# Shaping an antibody against a thioesterase

The target is a thioesterase from a Chloroflexota bacterium. The site is a stretch of strands and adjoining loops, where charged and polar side chains mix with hydrophobic ones.

Target sequence: MSVEVGMQTSWQKQVDAEMTADRWGNKGVMVLATPTLVGLLEGTAVRAIADHLEPGWATVGTHIDLRHLKATPVGDTLTLMAEVTAVDGRRVTFHVKAEDSTGVAGEGTHERVVIELARFLQRVGPTG

The starting design, an antibody Fv: VH: EVQLVQSGAEVKKPGESLKISCKGSGYTFTFYRIHWVRQAPGQRLEWMGSINTTVGTPAYNQKFKDRFVFSLDTSVSTAYLQISSLKAEDTAVYYCARDERGAMAYWGQGTTVTVSS VL: DIQMTQSPSSVSASVGDRVTITCSASQGDFNLLNWYQQKPGKAPKLLIYHASSLESGVPSRFSGSGSGTDFTLTISSLQPEDFATYYCQYQEGIPFTFGGGTKLEIK

Predicted complex (target, then binder):
Amino acid sequence: MSVEVGMQTSWQKQVDAEMTADRWGNKGVMVLATPTLVGLLEGTAVRAIADHLEPGWATVGTHIDLRHLKATPVGDTLTLMAEVTAVDGRRVTFHVKAEDSTGVAGEGTHERVVIELARFLQRVGPTG
Amino acid sequence: EVQLVQSGAEVKKPGESLKISCKGSGYTFTFYRIHWVRQAPGQRLEWMGSINTTVGTPAYNQKFKDRFVFSLDTSVSTAYLQISSLKAEDTAVYYCARDERGAMAYWGQGTTVTVSS
Amino acid sequence: DIQMTQSPSSVSASVGDRVTITCSASQGDFNLLNWYQQKPGKAPKLLIYHASSLESGVPSRFSGSGSGTDFTLTISSLQPEDFATYYCQYQEGIPFTFGGGTKLEIK
């Protein structure tokens, strides 16, 4: 595979009302939800290596360890970052980080496994 | 190994300006926020602000927003602190530090600035 | 702004003594309280992060405790190299305020 240590990406996303803890059942808590941040950082890791996978290949997430360090309000902008820190066969390890306008909002590690999509889906599909 | 190396000591007169550099090595520079911390002689540490090294957006302690400017040159893995219209009370040691998980885990050696008539 | 009250401002102690230093924040919820050691003419060194986590390479005689707004650094048996100034810092909301410092001197 052509995935290598040091591959990275970053992008920005403004926090909106759909991204808050309120939308996760924590009524009235109008700051970026931890699960939303996890999803954004997983998507960032996917972006970091997408162009280095052959057609018909993808990755699936297998582990996330994230510290959500601060509350980020609606309207603030996140800088979302991911970098490949290790490759062990088809297992890829990332360092992931999110910052907002005042500092680090979350930081951690994420693992993904490279898979051949059609074969993978056939194994896990509803009726094989 | 992670290192932050700052530019050398400065002796200046009031009204002049200066630019302190902080060069990071041994890590991906644009992945880690850089803080600036001031310490006047005999005084406590004072957080001046920090800069997002990915996109270059600073966050200032309001106290320091007028004469103090943070900037980057990511092509040489370097953060800068520029101080204009220097005053005697700007005499201090200025540190850069790299953030890791909301703590300042790695520090530069400090740059001593002396402002005197 | 979060106000940090650190006490005592100085302490005189002997090698082998147990020392505690306290920090109180005016507000805060996430225990993002860090402790630093600074020797004369040197940059600060991170000892404890997030109230109680020991930084790699720091001797186990250093420990941190507390939560919310009240925090303690403990040195269980002072060594000659521990005579320094200690700072707490809460890194939850800007400005990231340092405490006033505690100068630990040999008796």
């Amino acid at each position: 595979m052509s995935v290598e240590v040091g591959m990275q990406t970053s992008w920005q996303k403004q926090v909106d009302a759909e991204m808050t803890a309120d939308r996760w059942g924590n009524k009235g808590v109008m700051v970026l939800a931890t699960p939303t941040l996890v999803g954004l950082l997983e998507g960032t890791a996917v972006r970091a290596i997408a162009d280095h996978l052959e057609p018909g290949w993808a990755t699936v997430g297998t582990h996330i360890d994230l510290r959500h360090l601060k509350a980020t309000p609606v309207g603030d902008t996140l800088t979302l970052m991911a970098e490949v820190t290790a490759v062990d066969g088809r297992r890829v390890t990332f360092h992931v980080k999110a910052e907002d306008s005042t500092g680090v909002a979350g930081e951690g590690t994420h693992e993904r496994v490279v898979i051949e999509l059609a074969r993978f889906l056939q194994r896990v599909g509803p009726t094989g | 190994e992670v290192q932050l190396v700052q530019s050398g000591a400065e002796v200046k007169k009031p009204g002049e300006s200066l630019k302190i550099s902080c060069k990071g090595s041994g890590y991906t520079f644009t992945f880690y926020r850089i803080h600036w911390v001031r310490q006047a002689p005999g005084q406590r540490l004072e957080w001046m602000g920090s800069i997002n090294t990915t996109v270059g957006t600073p966050a200032y302690n309001q106290k320091f927003k007028d004469r103090f400017v943070f900037s980057l040159d990511t092509s040489v893995s370097t953060a800068y602190l520029q101080i204009s219209s220097l005053k005697a009370e700007d005499t201090a040691v200025y540190y850069c530090a790299r953030d890791e998980r909301g703590a300042m885990a790695y520090w530069g050696q400090g740059t001593t600035v002396t402002v005197s008539s | 702004d979060i106000q940090m009250t650190q006490s005592p401002s100085s302490v005189s102690a002997s090698v082998g003594d147990r020392v505690t230093i306290t920090c109180s924040a005016s507000q805060g919820d996430f225990n993002l309280l860090n402790w630093y050691q600074q020797k004369p003419g040197k940059a600060p060194k991170l000892l404890i992060y997030h109230a109680s986590s020991l930084e790699s390479g720091v001797p186990s005689r250093f420990s941190g405790s507390g939560s919310g707004t009240d925090f303690t650094l403990t040195i269980s048996s002072l060594q000659p190299e521990d005579f320094a100034t200690y700072y707490c810092q809460y890194q939850e909301g800007i400005p990231f305020t340092f405490g006033g410092g505690t100068k630990l001197e040999i008796k």

HC and LC mark the binder's heavy and light chains, and numbering runs sequentially along each chain. All structures and binding changes here are computed predictions about the interface, not measurements. Each round edits the best design so far.

## Round 1: HC R33F

HC R33, in CDR-H1, forms a salt bridge with target E99 and lies against target G103. Does a phenylalanine here reduce the predicted affinity?

Result: Yes, it reduces it sharply, and the arginine stays.

The variant cannot be placed reliably on the target, so its contacts are unknown. An uncharged ring cannot pair with glutamate, which probably accounts for the loss.

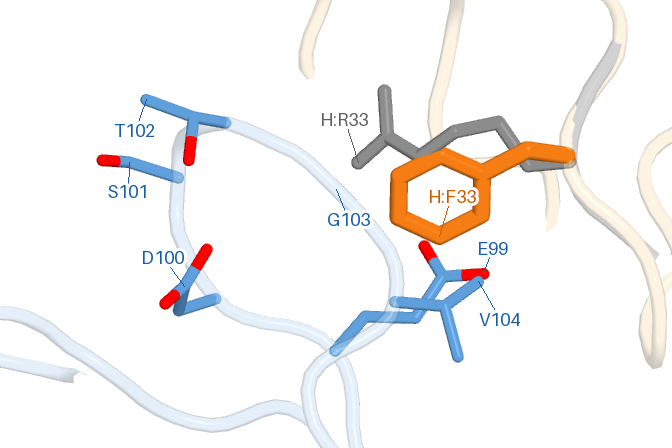
HC R33F, laid onto the earlier design's pose near target E99 and G103, with the old side chain gray, the new one orange and target residues blue. These views use one predicted model apiece and draw its polar contacts as dashes; the description keeps to bonds found in a majority of the models.

## Round 2: HC R33N

Asparagine puts a short polar side chain where HC R33 reaches target E99 and G103. Would this variant hurt the binder's modelled grip?

Result: Yes, it would weaken predicted binding greatly, so the edit is dropped.

Again no dependable pose emerges. Polarity alone seems a poor substitute for arginine's charge and length.

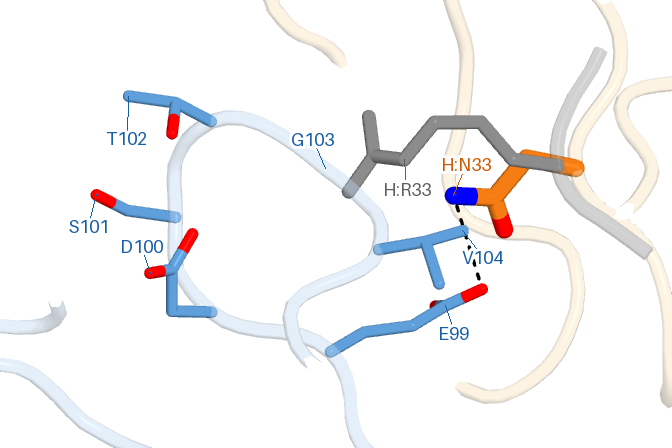
HC R33N beside the target stretch from E99 to V104.

## Round 3: LC L32A

LC L32, in CDR-L1, rests against L69 in a target loop. In which direction does trimming it to alanine push predicted binding?

Result: Nowhere much; it stays about level, and the leucine is kept.

Alanine makes no consistent contact with the target, but LC H50 now meets target L69. That replacement may offset what is lost.

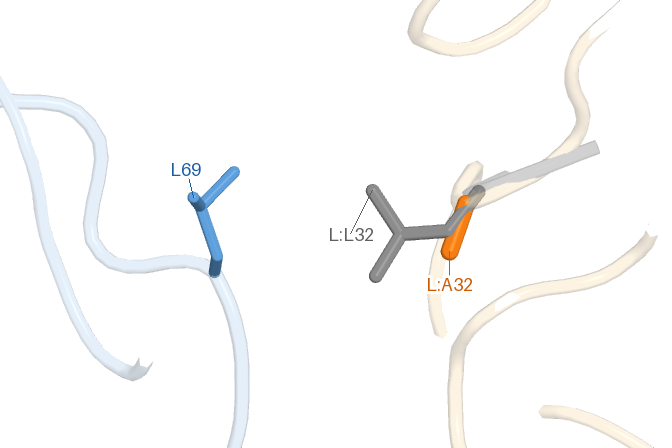
LC L32A next to target L69.

## Round 4: HC R101Y

HC R101, in CDR-H3, lies against target E107 and makes a backbone hydrogen bond to it. How would you rate tyrosine here: helpful, harmful or neutral?

Result: It helps predicted binding, and HC R101Y joins the best design so far.

Tyrosine keeps the packing and backbone bond with target E107 while also reaching target R67 and G108. Elsewhere, HC A59 comes to rest on target T102. The ring probably covers this surface better, and removing a positive charge near target R67 may help too.

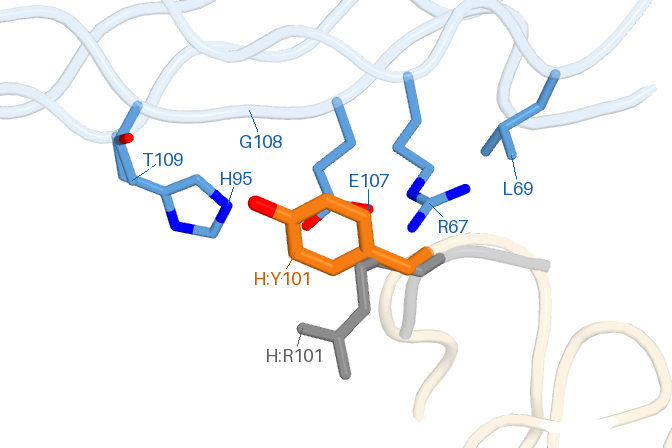
HC R101Y with target R67, E107 and G108.

## Round 5: HC T54I

HC T54, in CDR-H2, sits against target T79 and M81. Isoleucine is larger and has no hydroxyl. Before this edit goes on an order sheet, should we expect it to hurt binding?

Result: No, it is predicted to be essentially neutral, and it is not carried forward.

Isoleucine touches target S10 instead of T79 and M81, and HC N52 switches its hydrogen bond from target T79 to E99. The gains and losses appear to cancel.

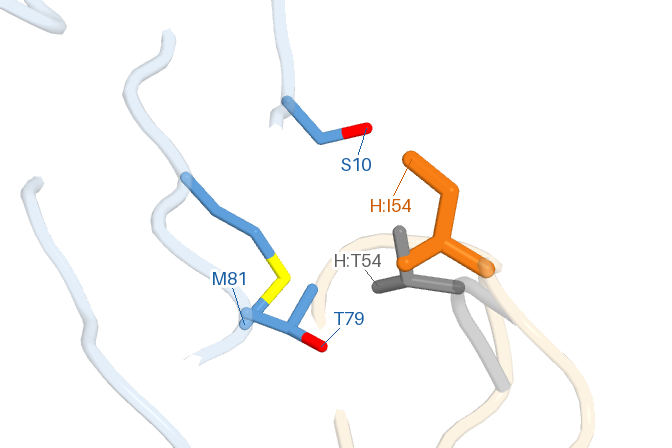
HC T54I among target S10, T79 and M81.

## Round 6: HC Y101I

HC Y101 covers target R67, E107 and G108, with a backbone hydrogen bond to E107. If we swap in isoleucine, does the binder hold on any differently?

Result: Yes, its predicted hold loosens, so tyrosine remains.

Isoleucine retains the backbone bond and still meets target R67 and E107, but trades target G108 for L69. A broad, flat ring seems to suit this patch better than a branched aliphatic group.

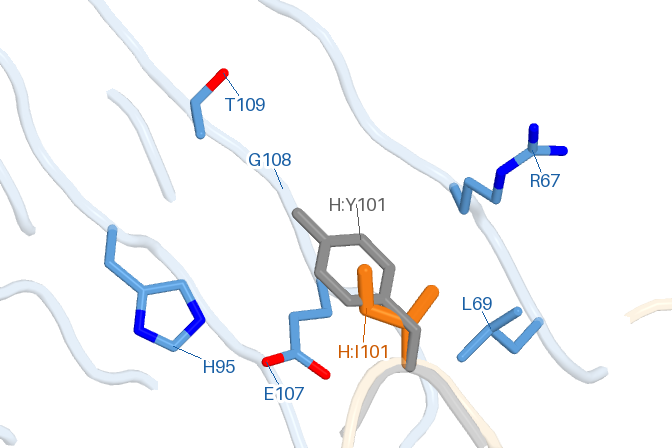
HC Y101I with target R67, L69, E107 and G108.

## Round 7: HC A59N

HC A59, in CDR-H2, nestles against target T102. Does replacing it with asparagine lower the computed affinity?

Result: Yes, it lowers it, and alanine is retained.

Asparagine forms hydrogen bonds to the backbone of target S101 and T102, so the contacts alone do not explain the decline. One possibility is that these bonds fail to repay the cost of stripping water from the amide.

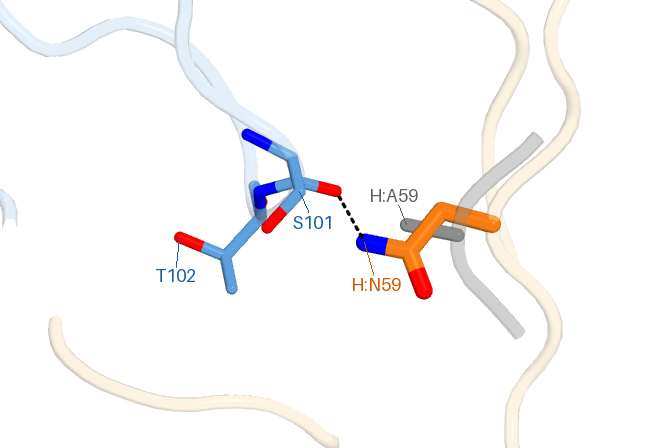
HC A59N beside target S101 and T102.

## Round 8: HC F31L

HC F31, in CDR-H1, spreads across target M81, A82, E83, H95, V96 and K97, and makes a backbone hydrogen bond to K97. Would leucine, also hydrophobic, hurt the binder's grip?

Result: Yes, it is expected to weaken binding, so phenylalanine stays.

Leucine keeps the backbone bond, but its packing shrinks to target M81 and E83. HC T54 also loses touch with target M81. The ring's breadth is probably what lets it span these strands.

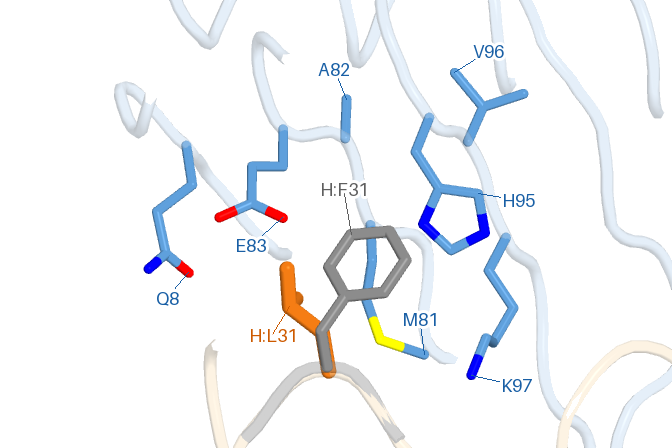
HC F31L against target M81, E83, H95 and K97.

## Round 9: HC R33Y

Tyrosine brings a ring and a hydroxyl to the spot where HC R33 pairs with target E99 and touches G103. Which way does this edit move predicted binding?

Result: Steeply downward, and the edit is discarded.

The prediction offers no trustworthy arrangement of the complex. Tyrosine, like phenylalanine and asparagine, lacks a positive charge, which points to the salt bridge as the likely requirement.

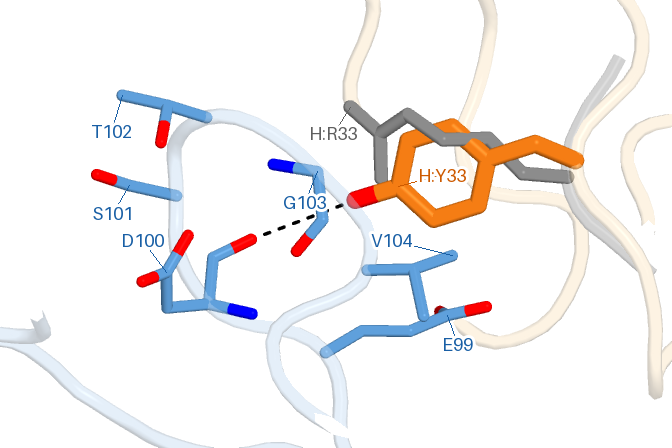
HC R33Y near target E99 and G103.

## Round 10: HC D99I

HC D99, in CDR-H3, sits close to target E107, another negative charge. Isoleucine removes that pairing of like charges. Is the edit helpful, harmful or neutral?

Result: It hurts predicted binding badly, and aspartate is kept.

The variant's placement is too uncertain to read contacts from, and the original contacts give no explanation. The aspartate may support the shape of CDR-H3, or isoleucine may simply fit poorly.

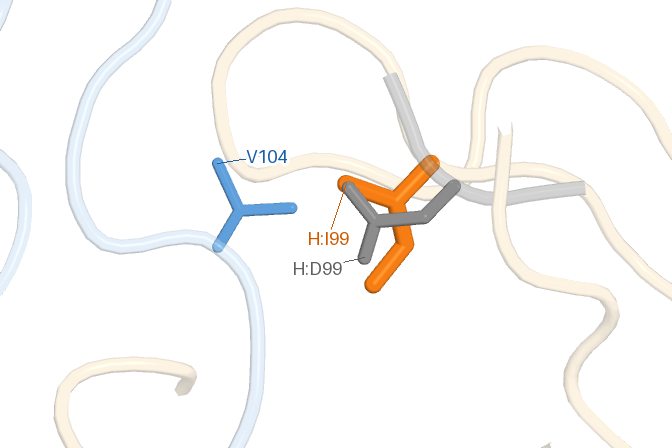
HC D99I with target V104.

## Round 11: HC N52H

HC N52, in CDR-H2, makes a hydrogen bond to target T79. Before ordering the histidine variant, would you expect binding to suffer?

Result: Yes, predicted binding suffers severely, so asparagine stays.

Histidine leans on target T79, M81 and E99 but lacks the hydrogen bond. Meanwhile HC T54 loses target T79 and M81, and HC A59 loses target T102. The bulkier ring seems to gain its contacts at its neighbours' expense.

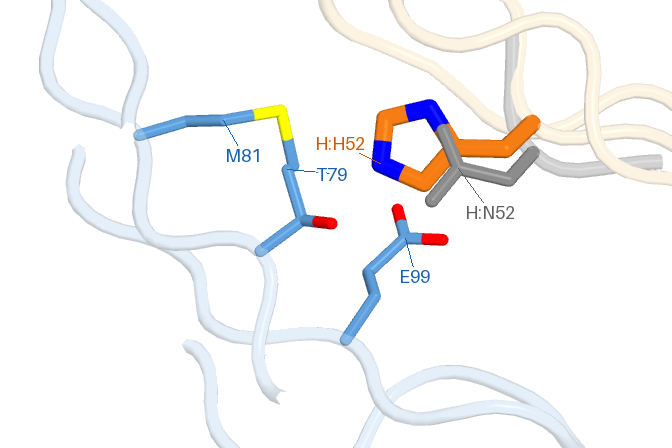
HC N52H among target T79, M81 and E99.

## Round 12: HC T54Y

HC T54 still rests on target T79 and M81. With a tyrosine in its place, does the binder's hold on the target change?

Result: Yes, the modelled hold weakens, and the edit is set aside.

As with isoleucine, contact shifts to target S10, and HC N52 bonds to target E99 instead of T79. These contacts do not explain why tyrosine fares worse, though its greater bulk may be harder to accommodate.

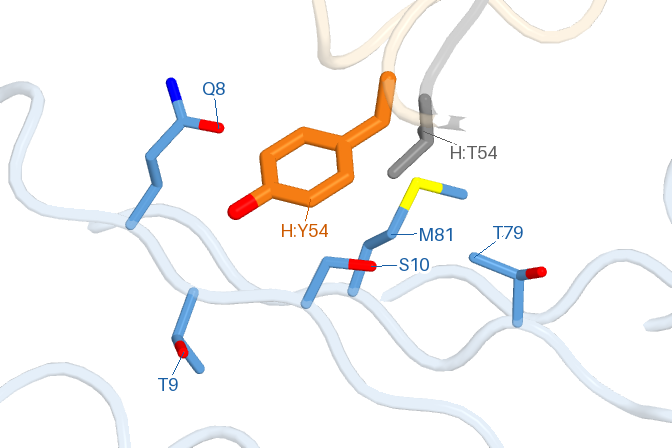
HC T54Y with target S10, T79 and M81.

## Round 13: HC Y32H

HC Y32, in CDR-H1, lies against target H95 and forms a hydrogen bond with it. Does histidine reduce the predicted affinity?

Result: No, it leaves it about as it is, and the design keeps tyrosine.

Histidine only grazes target H95 and K97. Since losing the hydrogen bond costs so little, that bond probably contributes little overall.

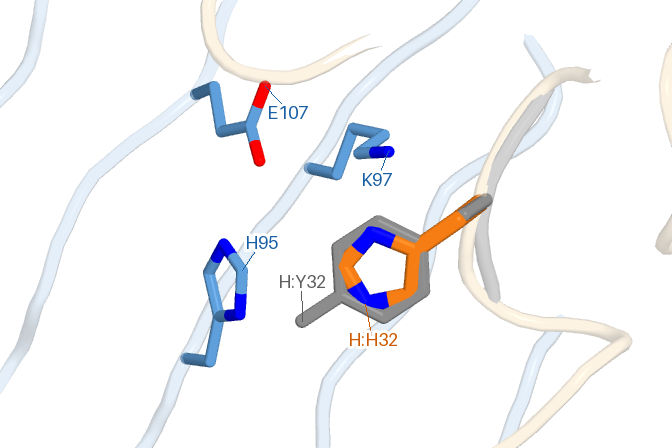
HC Y32H near target H95, K97 and E107.

## Round 14: HC T54V

Valine matches the shape of HC T54, which contacts target T79 and M81, but carries a methyl in place of the hydroxyl. Would this variant loosen the binder's grip?

Result: No, it would improve the predicted grip, and HC T54V is carried forward.

Valine keeps target T79 and M81 and adds S10, while HC N52 retains its bond to target T79. It appears to add hydrophobic surface without the rearrangement seen with the larger isoleucine and tyrosine.

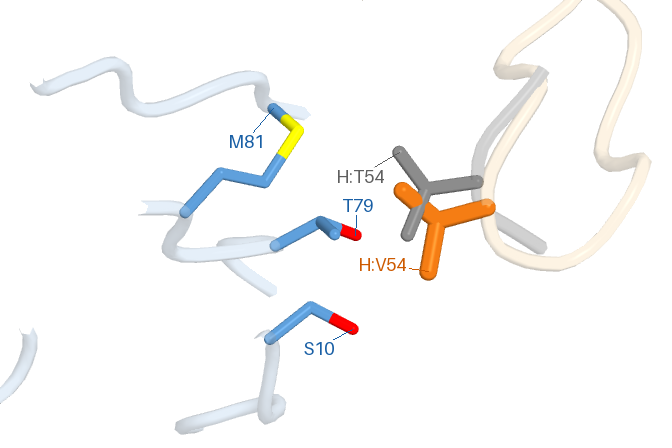
HC T54V among target S10, T79 and M81.

## The final design: HC T54V + HC R101Y

The best design overall is HC T54V + HC R101Y. It is predicted to bind far better than the start, and its interface is modelled with confidence.

Final sequence: VH: EVQLVQSGAEVKKPGESLKISCKGSGYTFTFYRIHWVRQAPGQRLEWMGSINTVVGTPAYNQKFKDRFVFSLDTSVSTAYLQISSLKAEDTAVYYCARDEYGAMAYWGQGTTVTVSS VL: DIQMTQSPSSVSASVGDRVTITCSASQGDFNLLNWYQQKPGKAPKLLIYHASSLESGVPSRFSGSGSGTDFTLTISSLQPEDFATYYCQYQEGIPFTFGGGTKLEIK

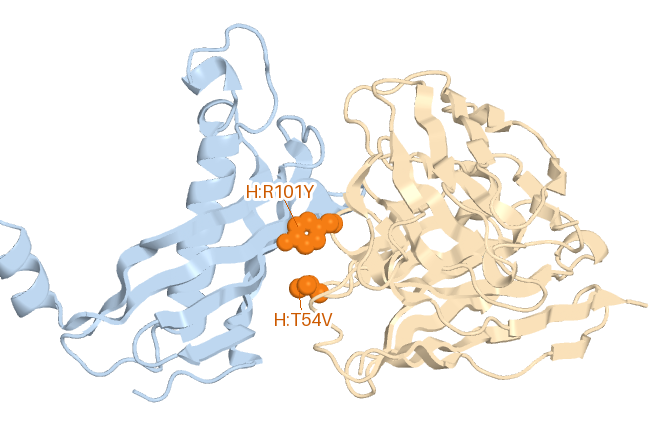
The whole final complex, with the target pale blue, the binder pale orange, and HC V54 and HC Y101 as orange spheres.

## What this target wants

The predictions favor an interface carried mainly by the heavy chain. They call for arginine at HC 33 to pair with target E99, phenylalanine at HC 31 to span the strands around target M81 and H95, and tyrosine at HC 101 to cover target R67, E107 and G108.

In CDR-H2 they favor compact side chains: asparagine at HC 52 to bond with target T79, valine at HC 54 against target S10, T79 and M81, and alanine at HC 59 beside target T102. HC 32 and LC 32 look more forgiving, although each is tested with only one substitute.

The predictions argue against neutralizing HC 33, putting aliphatic groups in place of the rings at HC 31 and HC 101, and adding rings at HC 52 or HC 54. They also favor keeping HC D99 despite the nearby like charge, and HC A59 despite the hydrogen bonds that asparagine offers.